User: What is the target, and where does the binder sit on it?

Advisor: The target is a fatty acyl-CoA reductase from the plant group Pentapetalae, possibly just one domain of it. The binder is a nanobody, modelled against a largely hydrophobic site made of strands, helices and nearby loops.

User: Here are the sequences.

Target: MELEKIVQFLENKTILVTGATGFLGKMLVEKVLRVQPNVKKLYLLIRASDSHSASRRMYTEVIGKELFRVLREKWDTNFESLIAEKVAAISGDVSCENLGLDVNDMEKLWKDIDVIVNSAATTSFDGSADHPHEILSSLSLGNPRTIQPSRF

Starting nanobody: EVQLLESGGGLVQPGGSLRLSCAASGFYFHDAHDYWVRQAPGKGPEWVSTIIKADQPDYYADSVKGRFTISRDNSKNTLYLQMNSLRAEDTAVYYCAKRGSTDQYWGLFYRGQGTLVTVSS

Backbone model:
Amino acid sequence: MELEKIVQFLENKTILVTGATGFLGKMLVEKVLRVQPNVKKLYLLIRASDSHSASRRMYTEVIGKELFRVLREKWDTNFESLIAEKVAAISGDVSCENLGLDVNDMEKLWKDIDVIVNSAATTSFDGSADHPHEILSSLSLGNPRTIQPSRF
Amino acid sequence: EVQLLESGGGLVQPGGSLRLSCAASGFYFHDAHDYWVRQAPGKGPEWVSTIIKADQPDYYADSVKGRFTISRDNSKNTLYLQMNSLRAEDTAVYYCAKRGSTDQYWGLFYRGQGTLVTVSS
Repeated sequence: MELEKIVQFLENKTILVTGATGFLGKMLVEKVLRVQPNVKKLYLLIRASDSHSASRRMYTEVIGKELFRVLREKWDTNFESLIAEKVAAISGDVSCENLGLDVNDMEKLWKDIDVIVNSAATTSFDGSADHPHEILSSLSLGNPRTIQPSRF
Repeated sequence: EVQLLESGGGLVQPGGSLRLSCAASGFYFHDAHDYWVRQAPGKGPEWVSTIIKADQPDYYADSVKGRFTISRDNSKNTLYLQMNSLRAEDTAVYYCAKRGSTDQYWGLFYRGQGTLVTVSS
């Protein structure tokens, strides 16, 4: 699956990005904003004590990085407006039930998002970061028992 | 434009049956994983069922085993959920969902608009 096809798929979509402060997460955010300006919204899931701290981390650890220089130059004085319109931080953790959100916030988030993009590297020797059930479990889709054919 | 469109929801009495459909259209990322996910009022989303390849078993949440059956007709790009012996606690918006992957970089999970199932006397 090609990155260009992913970016085209994201037109007019509300997206939750996990691992946004990691290298691949930052690359995804920059690429989408630069080449898919018709994305509806990017929510960046960032570990922090509250929403204000998550927003500060977003600006310092993601948006403020050198990777975004070309995007800043393209948008110039409108760059901050682009970010304010298109990007928001969510204080949460993929390892927690409901992403660490209370049930009401999780319900609102689920109804608002169209797509979840997990940008964590697949560096585990069992490839666990790519397992669909792990992503679903992180979103409090239950703790489904996974029966893989390779375990028979 | 990629679309997942659920249908077949409605009002049904306890003990009744419904068959949900999910029609896929347009280009979408394909890795043979199809899901049903539901969200009851005031709760987070709950995984219901997964179908993968023809040579692998189907998977079900404990709460629906023996009552629900997932199936797929690849010639029609349509996913199904047969729901039998319905209970009030099955009341929810039901979503179909699909997984996509860029091999080693990004995992994608995306869903349709949902169809409401209400199980009530």

How do they meet?

Advisor: Every structure and binding outcome here is computed by structure prediction, not measured. Numbering is sequential along each chain rather than by an antibody scheme.

The binder's CDR3 runs along a target strand, with Gly107 and Phe109 forming backbone hydrogen bonds to target Asn118 and Ile116. Binder framework residues Val37, Gln39, Pro45 and Tyr95 gather around target Trp110, while CDR1 lies against the target's N-terminal region. This design is the first running best.

User: How does the binder fare with Tyr59Met + Asp103Lys + Leu108Phe?

Advisor: Tyr59 in CDR2 grazes target Pro149. In CDR3, Asp103 grazes target Met1 and Leu108 rests on target Val115. The variant ranks far worse, with no reliable placement on the target. Phenylalanine may crowd the strand, but the three effects cannot be separated.

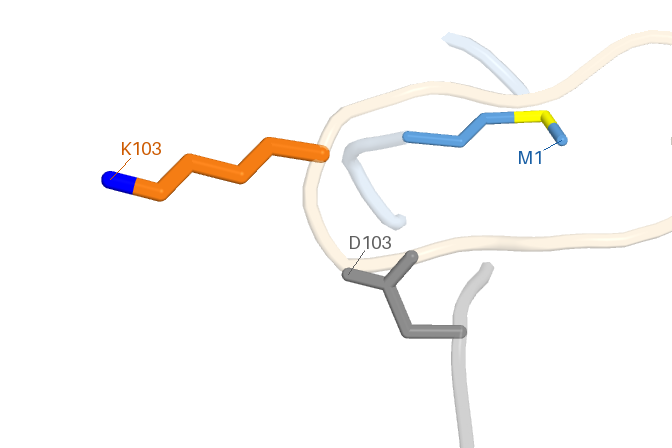
Asp103Lys laid onto the earlier pose near target Met1, with the old side chain gray, the new one orange and the target blue. In every panel, a dashed line is a polar contact in that particular model; the text counts only contacts that most of the models share.

User: What about Thr50Ile + Tyr59Phe + Gly107Arg?

Advisor: Thr50 in CDR2 has no lasting target contact, Tyr59 brushes target Pro149, and Gly107 pairs with the backbone of target Asn118. The calculation strongly disfavors this variant and leaves its position uncertain. A long, charged arginine might fit poorly beside the strand, though either other mutation could contribute.

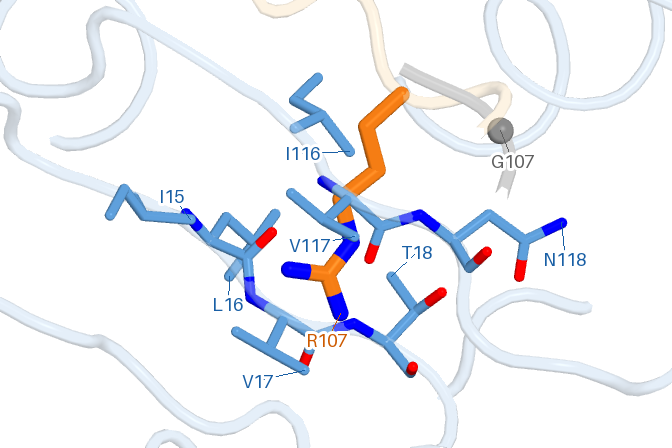
Gly107Arg laid onto the earlier pose, with target Ile15 to Thr18 and Ile116 to Asn118.

User: And Trp106Asp alone?

Advisor: Trp106 in CDR3 lies against target Leu24, Leu28, Val117 and Ser119. The variant is expected to be a much weaker binder, and no convincing complex emerges. A small, charged aspartate is costly to remove from water, so it probably suits this mostly nonpolar patch poorly.

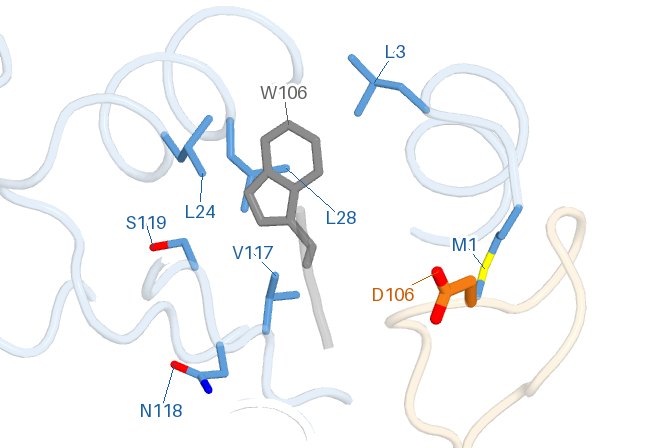
Trp106Asp laid onto the earlier pose among target Leu24, Leu28, Val117 and Ser119.

User: What does Arg99Lys do?

Advisor: Arg99 in CDR3 has no consistent partner on the target. The variant ranks better and becomes the running best, so Lys99 is carried forward. The lysine lightly touches target Glu134, the pose shifts, and binder Trp106 loses its packing against target Leu24. A slimmer positive side chain may let the loop settle differently, but so faint a contact does not explain the gain.

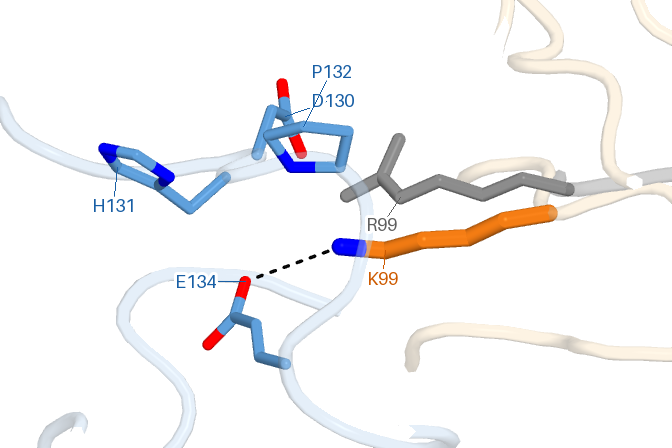
Arg99Lys with target Asp130, His131, Pro132 and Glu134.

User: How about Tyr105Asn?

Advisor: Tyr105 in CDR3 leans on target Leu24. The variant is far inferior by the score and has no dependable pose. With the loop as it stands, the ring probably provides nonpolar cover that a small amide cannot.

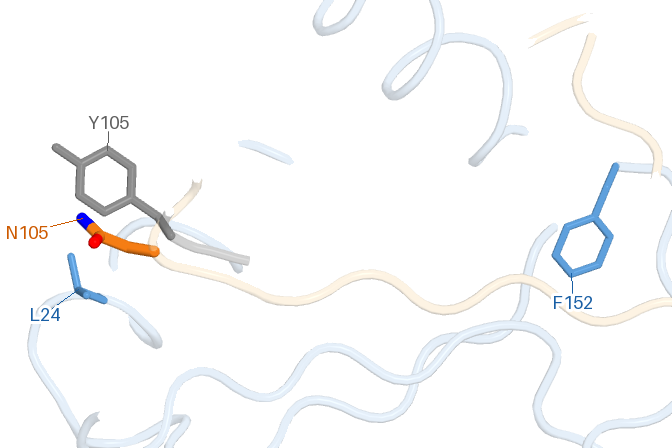
Tyr105Asn with target Leu24 and Phe152.

User: What happens with Leu108Trp?

Advisor: In the running best, Leu108 nestles among target Phe9, Val115 and Val117. The mutation is expected to reduce affinity sharply, and the binder cannot be placed with confidence. Tryptophan is also hydrophobic, so the likely problem is its bulk in the space between helix and strand.

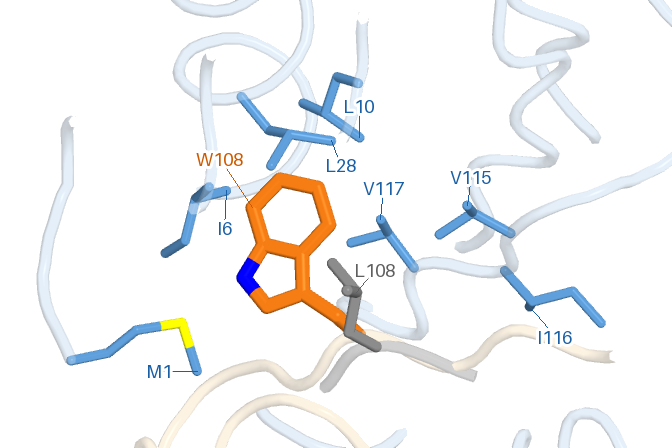
Leu108Trp with target Ile6, Leu10, Leu28, Val115 and Val117.

User: And Leu108Gly?

Advisor: This replaces the same leucine against target Phe9, Val115 and Val117. The variant ranks far worse, again without a trustworthy pose. Glycine presumably leaves the hydrophobic space empty and loosens the backbone that pairs with the target strand.

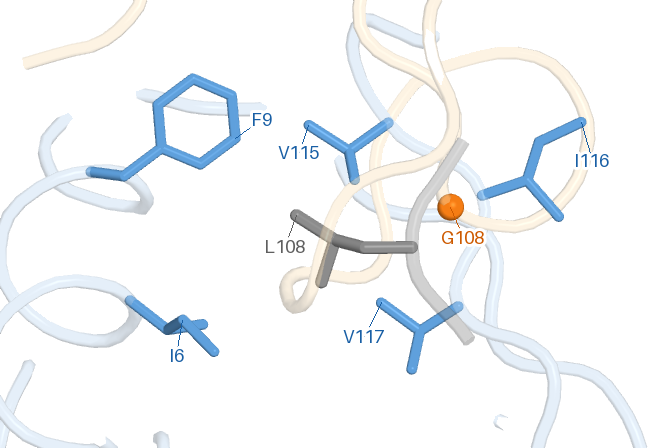
Leu108Gly laid onto the earlier pose with target Ile6, Phe9, Val115 and Val117.

User: What about Phe27Pro?

Advisor: Phe27 in CDR1 contacts target Met1 and Phe9. The calculation heavily disfavors the variant and gives no clear binding arrangement. Proline removes the aromatic ring and restricts the backbone, and either could upset the fit of CDR1.

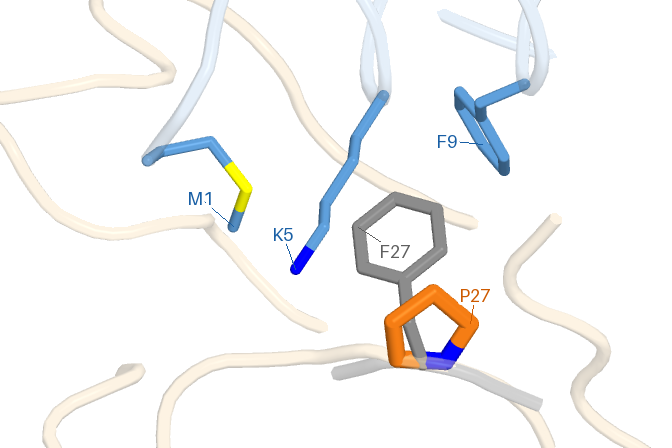
Phe27Pro laid onto the earlier pose beside target Met1, Lys5 and Phe9.

User: How does Trp106Val compare with the running best?

Advisor: Trp106 now donates a hydrogen bond to the backbone of target Leu24 and rests against target Leu28, Val117 and Ser119. The variant is expected to be a weaker binder. Valine only skims target Asn118. It probably lacks the reach to replace tryptophan's contacts, and its side chain cannot form the hydrogen bond.

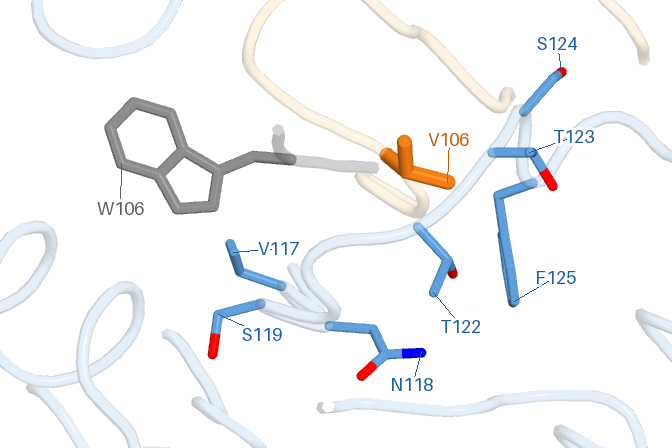
Trp106Val with target Val117 to Ser119 and Thr122 to Phe125.

User: What about Phe27His + Thr50Ile + Ser101Thr?

Advisor: Phe27 sits against target Met1 and Phe9, while neither Thr50 nor Ser101 in CDR3 holds a steady contact. This variant is far inferior by the score, and its placement is unresolved. A more polar ring at position 27 is a plausible cause, consistent with Phe27Pro, but it is not isolated here.

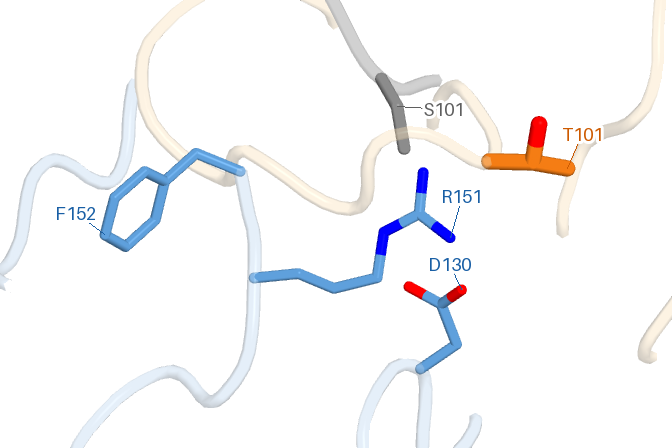
Ser101Thr laid onto the earlier pose near target Asp130, Arg151 and Phe152.

User: And Ser101Tyr + Trp106Ile + Phe109Leu?

Advisor: Ser101 has no regular partner, and Trp106 engages target Leu24, Leu28, Val117 and Ser119. Phe109 presses against target Trp110 and Ile116 and pairs with the latter's backbone. The set is expected to reduce affinity greatly, and it yields no reliable complex. Shrinking two aromatic residues may cost too much packing, although the added tyrosine could also interfere.

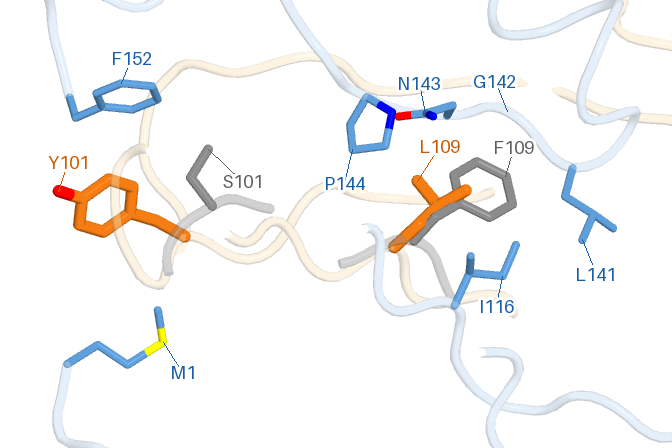
Phe109Leu and Ser101Tyr with target Met1, Ile116, Leu141 to Pro144 and Phe152.

User: What does Tyr105Asn + Trp106Ile + Gly107Gln do?

Advisor: Tyr105 rests on target Leu24. Trp106 bonds to that residue's backbone and covers target Leu28, Val117 and Ser119, and Gly107 pairs with target Asn118. The variant is superior by the score, and all three mutations join Lys99 in the running best.

Gln107 keeps the backbone pairing and adds a hydrogen bond to target Asn118. Asn105 only brushes that residue, and Ile106 lightly touches target Val117 to Ser119. The pose shifts, bringing binder Val37 against target Leu141 and giving binder Asp103 a backbone hydrogen bond with target Met1.

Tyr105Asn ranks far worse alone, as does the other combination containing Trp106Ile, so context matters. The new bonds and shifted pose may make up for the lost aromatic packing, but no single mutation can take the credit.

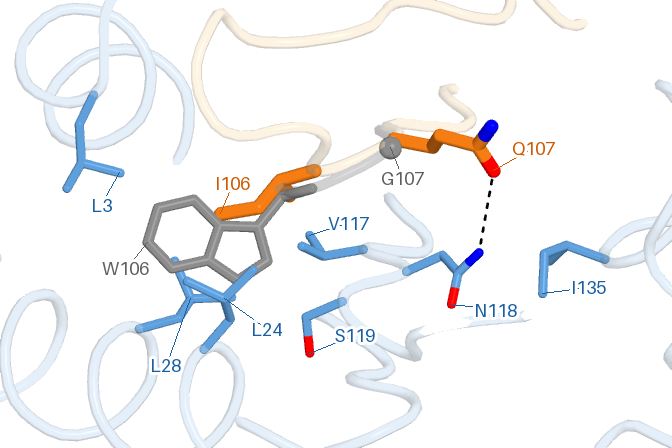
Trp106Ile and Gly107Gln with target Leu24, Leu28, Val117, Asn118 and Ser119.

User: How about Leu108Lys?

Advisor: Leu108 now lies against target Phe9 and Val115. The variant is expected to be a far weaker binder, with no settled pose. Lysine would probably bury a charge among nonpolar groups. Together with the tryptophan and glycine variants, this suggests that the position needs both moderate size and hydrophobicity.

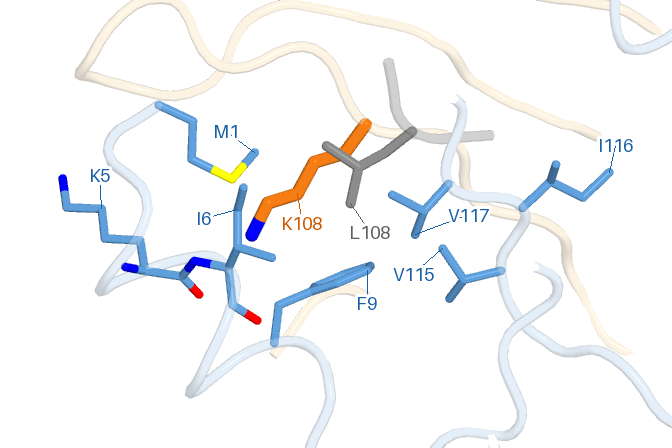
Leu108Lys laid onto the earlier pose with target Ile6, Phe9, Val115 and Val117.

User: What happens with Gly100Trp?

Advisor: Gly100 in CDR3 makes no persistent target contact. The mutation is expected to enhance affinity and is kept in the running best. Trp100 settles against target Met1. As the pose shifts, binder Glu1 loses its salt bridge to target Lys13, and binder Phe27 and Val37 lose their packing against target Met1 and Leu141, respectively. The broad ring may cover the methionine well enough to outweigh those losses.

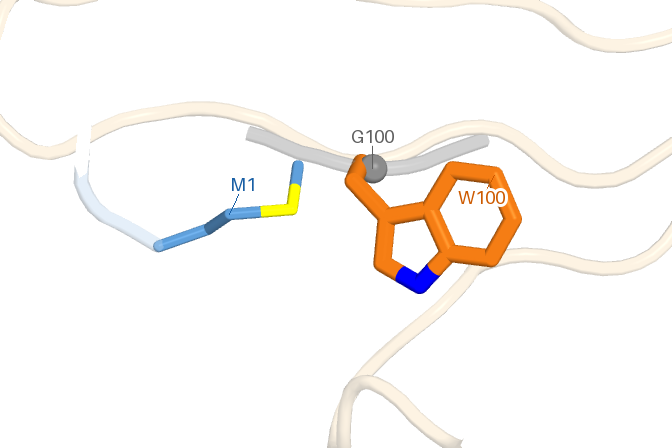
Gly100Trp with target Met1.

User: And Pro57Trp?

Advisor: Pro57 in CDR2 sits against target Arg151. The variant ranks worse. Tryptophan makes only glancing contact with target Ser150 and Phe152, and binder Tyr35 loses its packing against target Leu136. The compact, rigid proline probably shapes CDR2 to fit this target loop more closely.

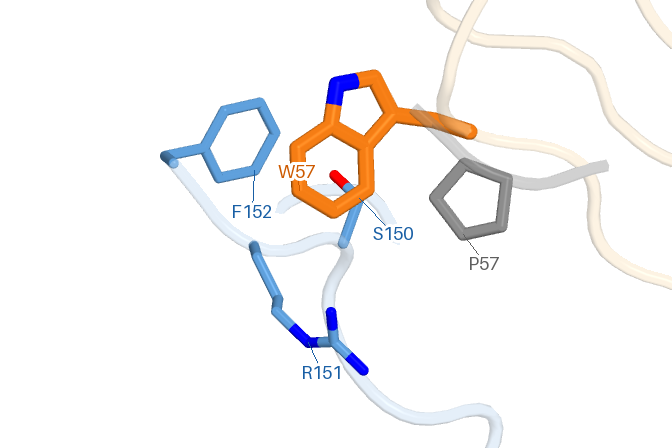
Pro57Trp with target Ser150, Arg151 and Phe152.

User: What about Thr50Leu?

Advisor: In the running best, Thr50 rests against target His133. The calculation disfavors the variant. Leu50 finds no stable partner, binder Trp47 gains contacts with target Leu141 and Pro144, and binder Pro45 loses target Leu139. The longer side chain may nudge the neighboring framework into a less suitable fit.

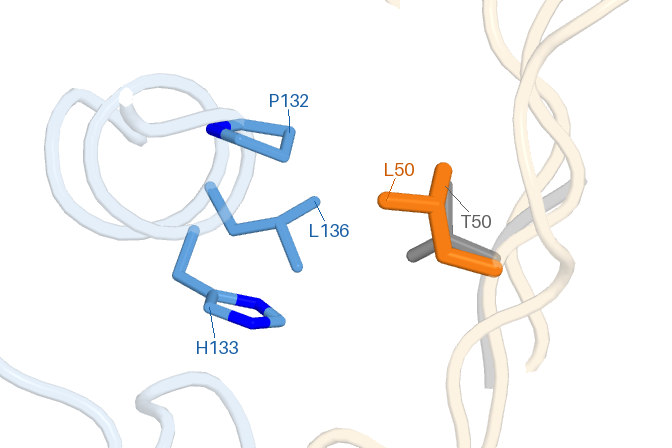
Thr50Leu with target Pro132, His133 and Leu136.

User: Which design is best overall?

Advisor: It is the one carrying Arg99Lys + Gly100Trp + Tyr105Asn + Trp106Ile + Gly107Gln. It ranks far better than the start, and its interface is predicted with confidence.

Its sequence is: EVQLLESGGGLVQPGGSLRLSCAASGFYFHDAHDYWVRQAPGKGPEWVSTIIKADQPDYYADSVKGRFTISRDNSKNTLYLQMNSLRAEDTAVYYCAKKWSTDQNIQLFYRGQGTLVTVSS

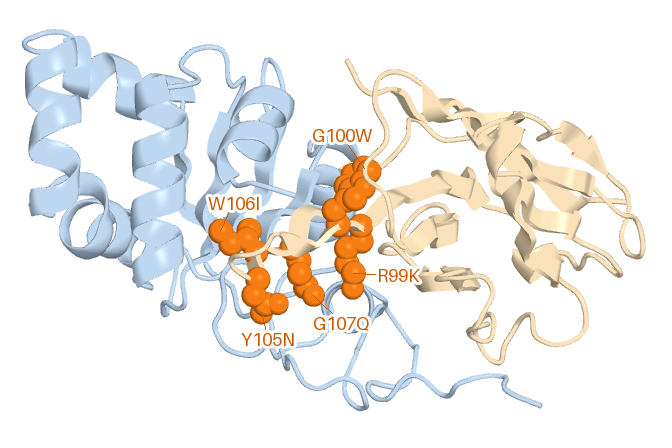
The whole final complex, with the target pale blue, the binder pale orange and the side chains that differ from the start as orange spheres.

User: What does this target want from a binder?

Advisor: The predictions favor a CDR3 that pairs with the target strand, through backbone bonds from binder positions 107 and 109 to target Asn118 and Ile116. Between them, they favor a medium-sized hydrophobic residue, Leu108, against target Ile6, Phe9 and Val115. In the best model, the binder's aromatic Phe109 and its framework surround target Trp110, and binder Tyr110 covers target Phe9 and Val115, though no variant isolates these contacts.

Around that core, the calculation prefers lysine at binder position 99, a large ring at 100 against target Met1, and the compact Thr50 and Pro57 against target His133 and Arg151. Binder Asn105, Ile106 and Gln107 are favored as a set, with the glutamine adding a hydrogen bond to target Asn118.

The predictions argue against bulk, charge or glycine at binder position 108, proline at 27, aspartate at 106, and larger residues at 50 or 57. They also disfavor removing the aromatic ring at 105 or 106 as a lone change.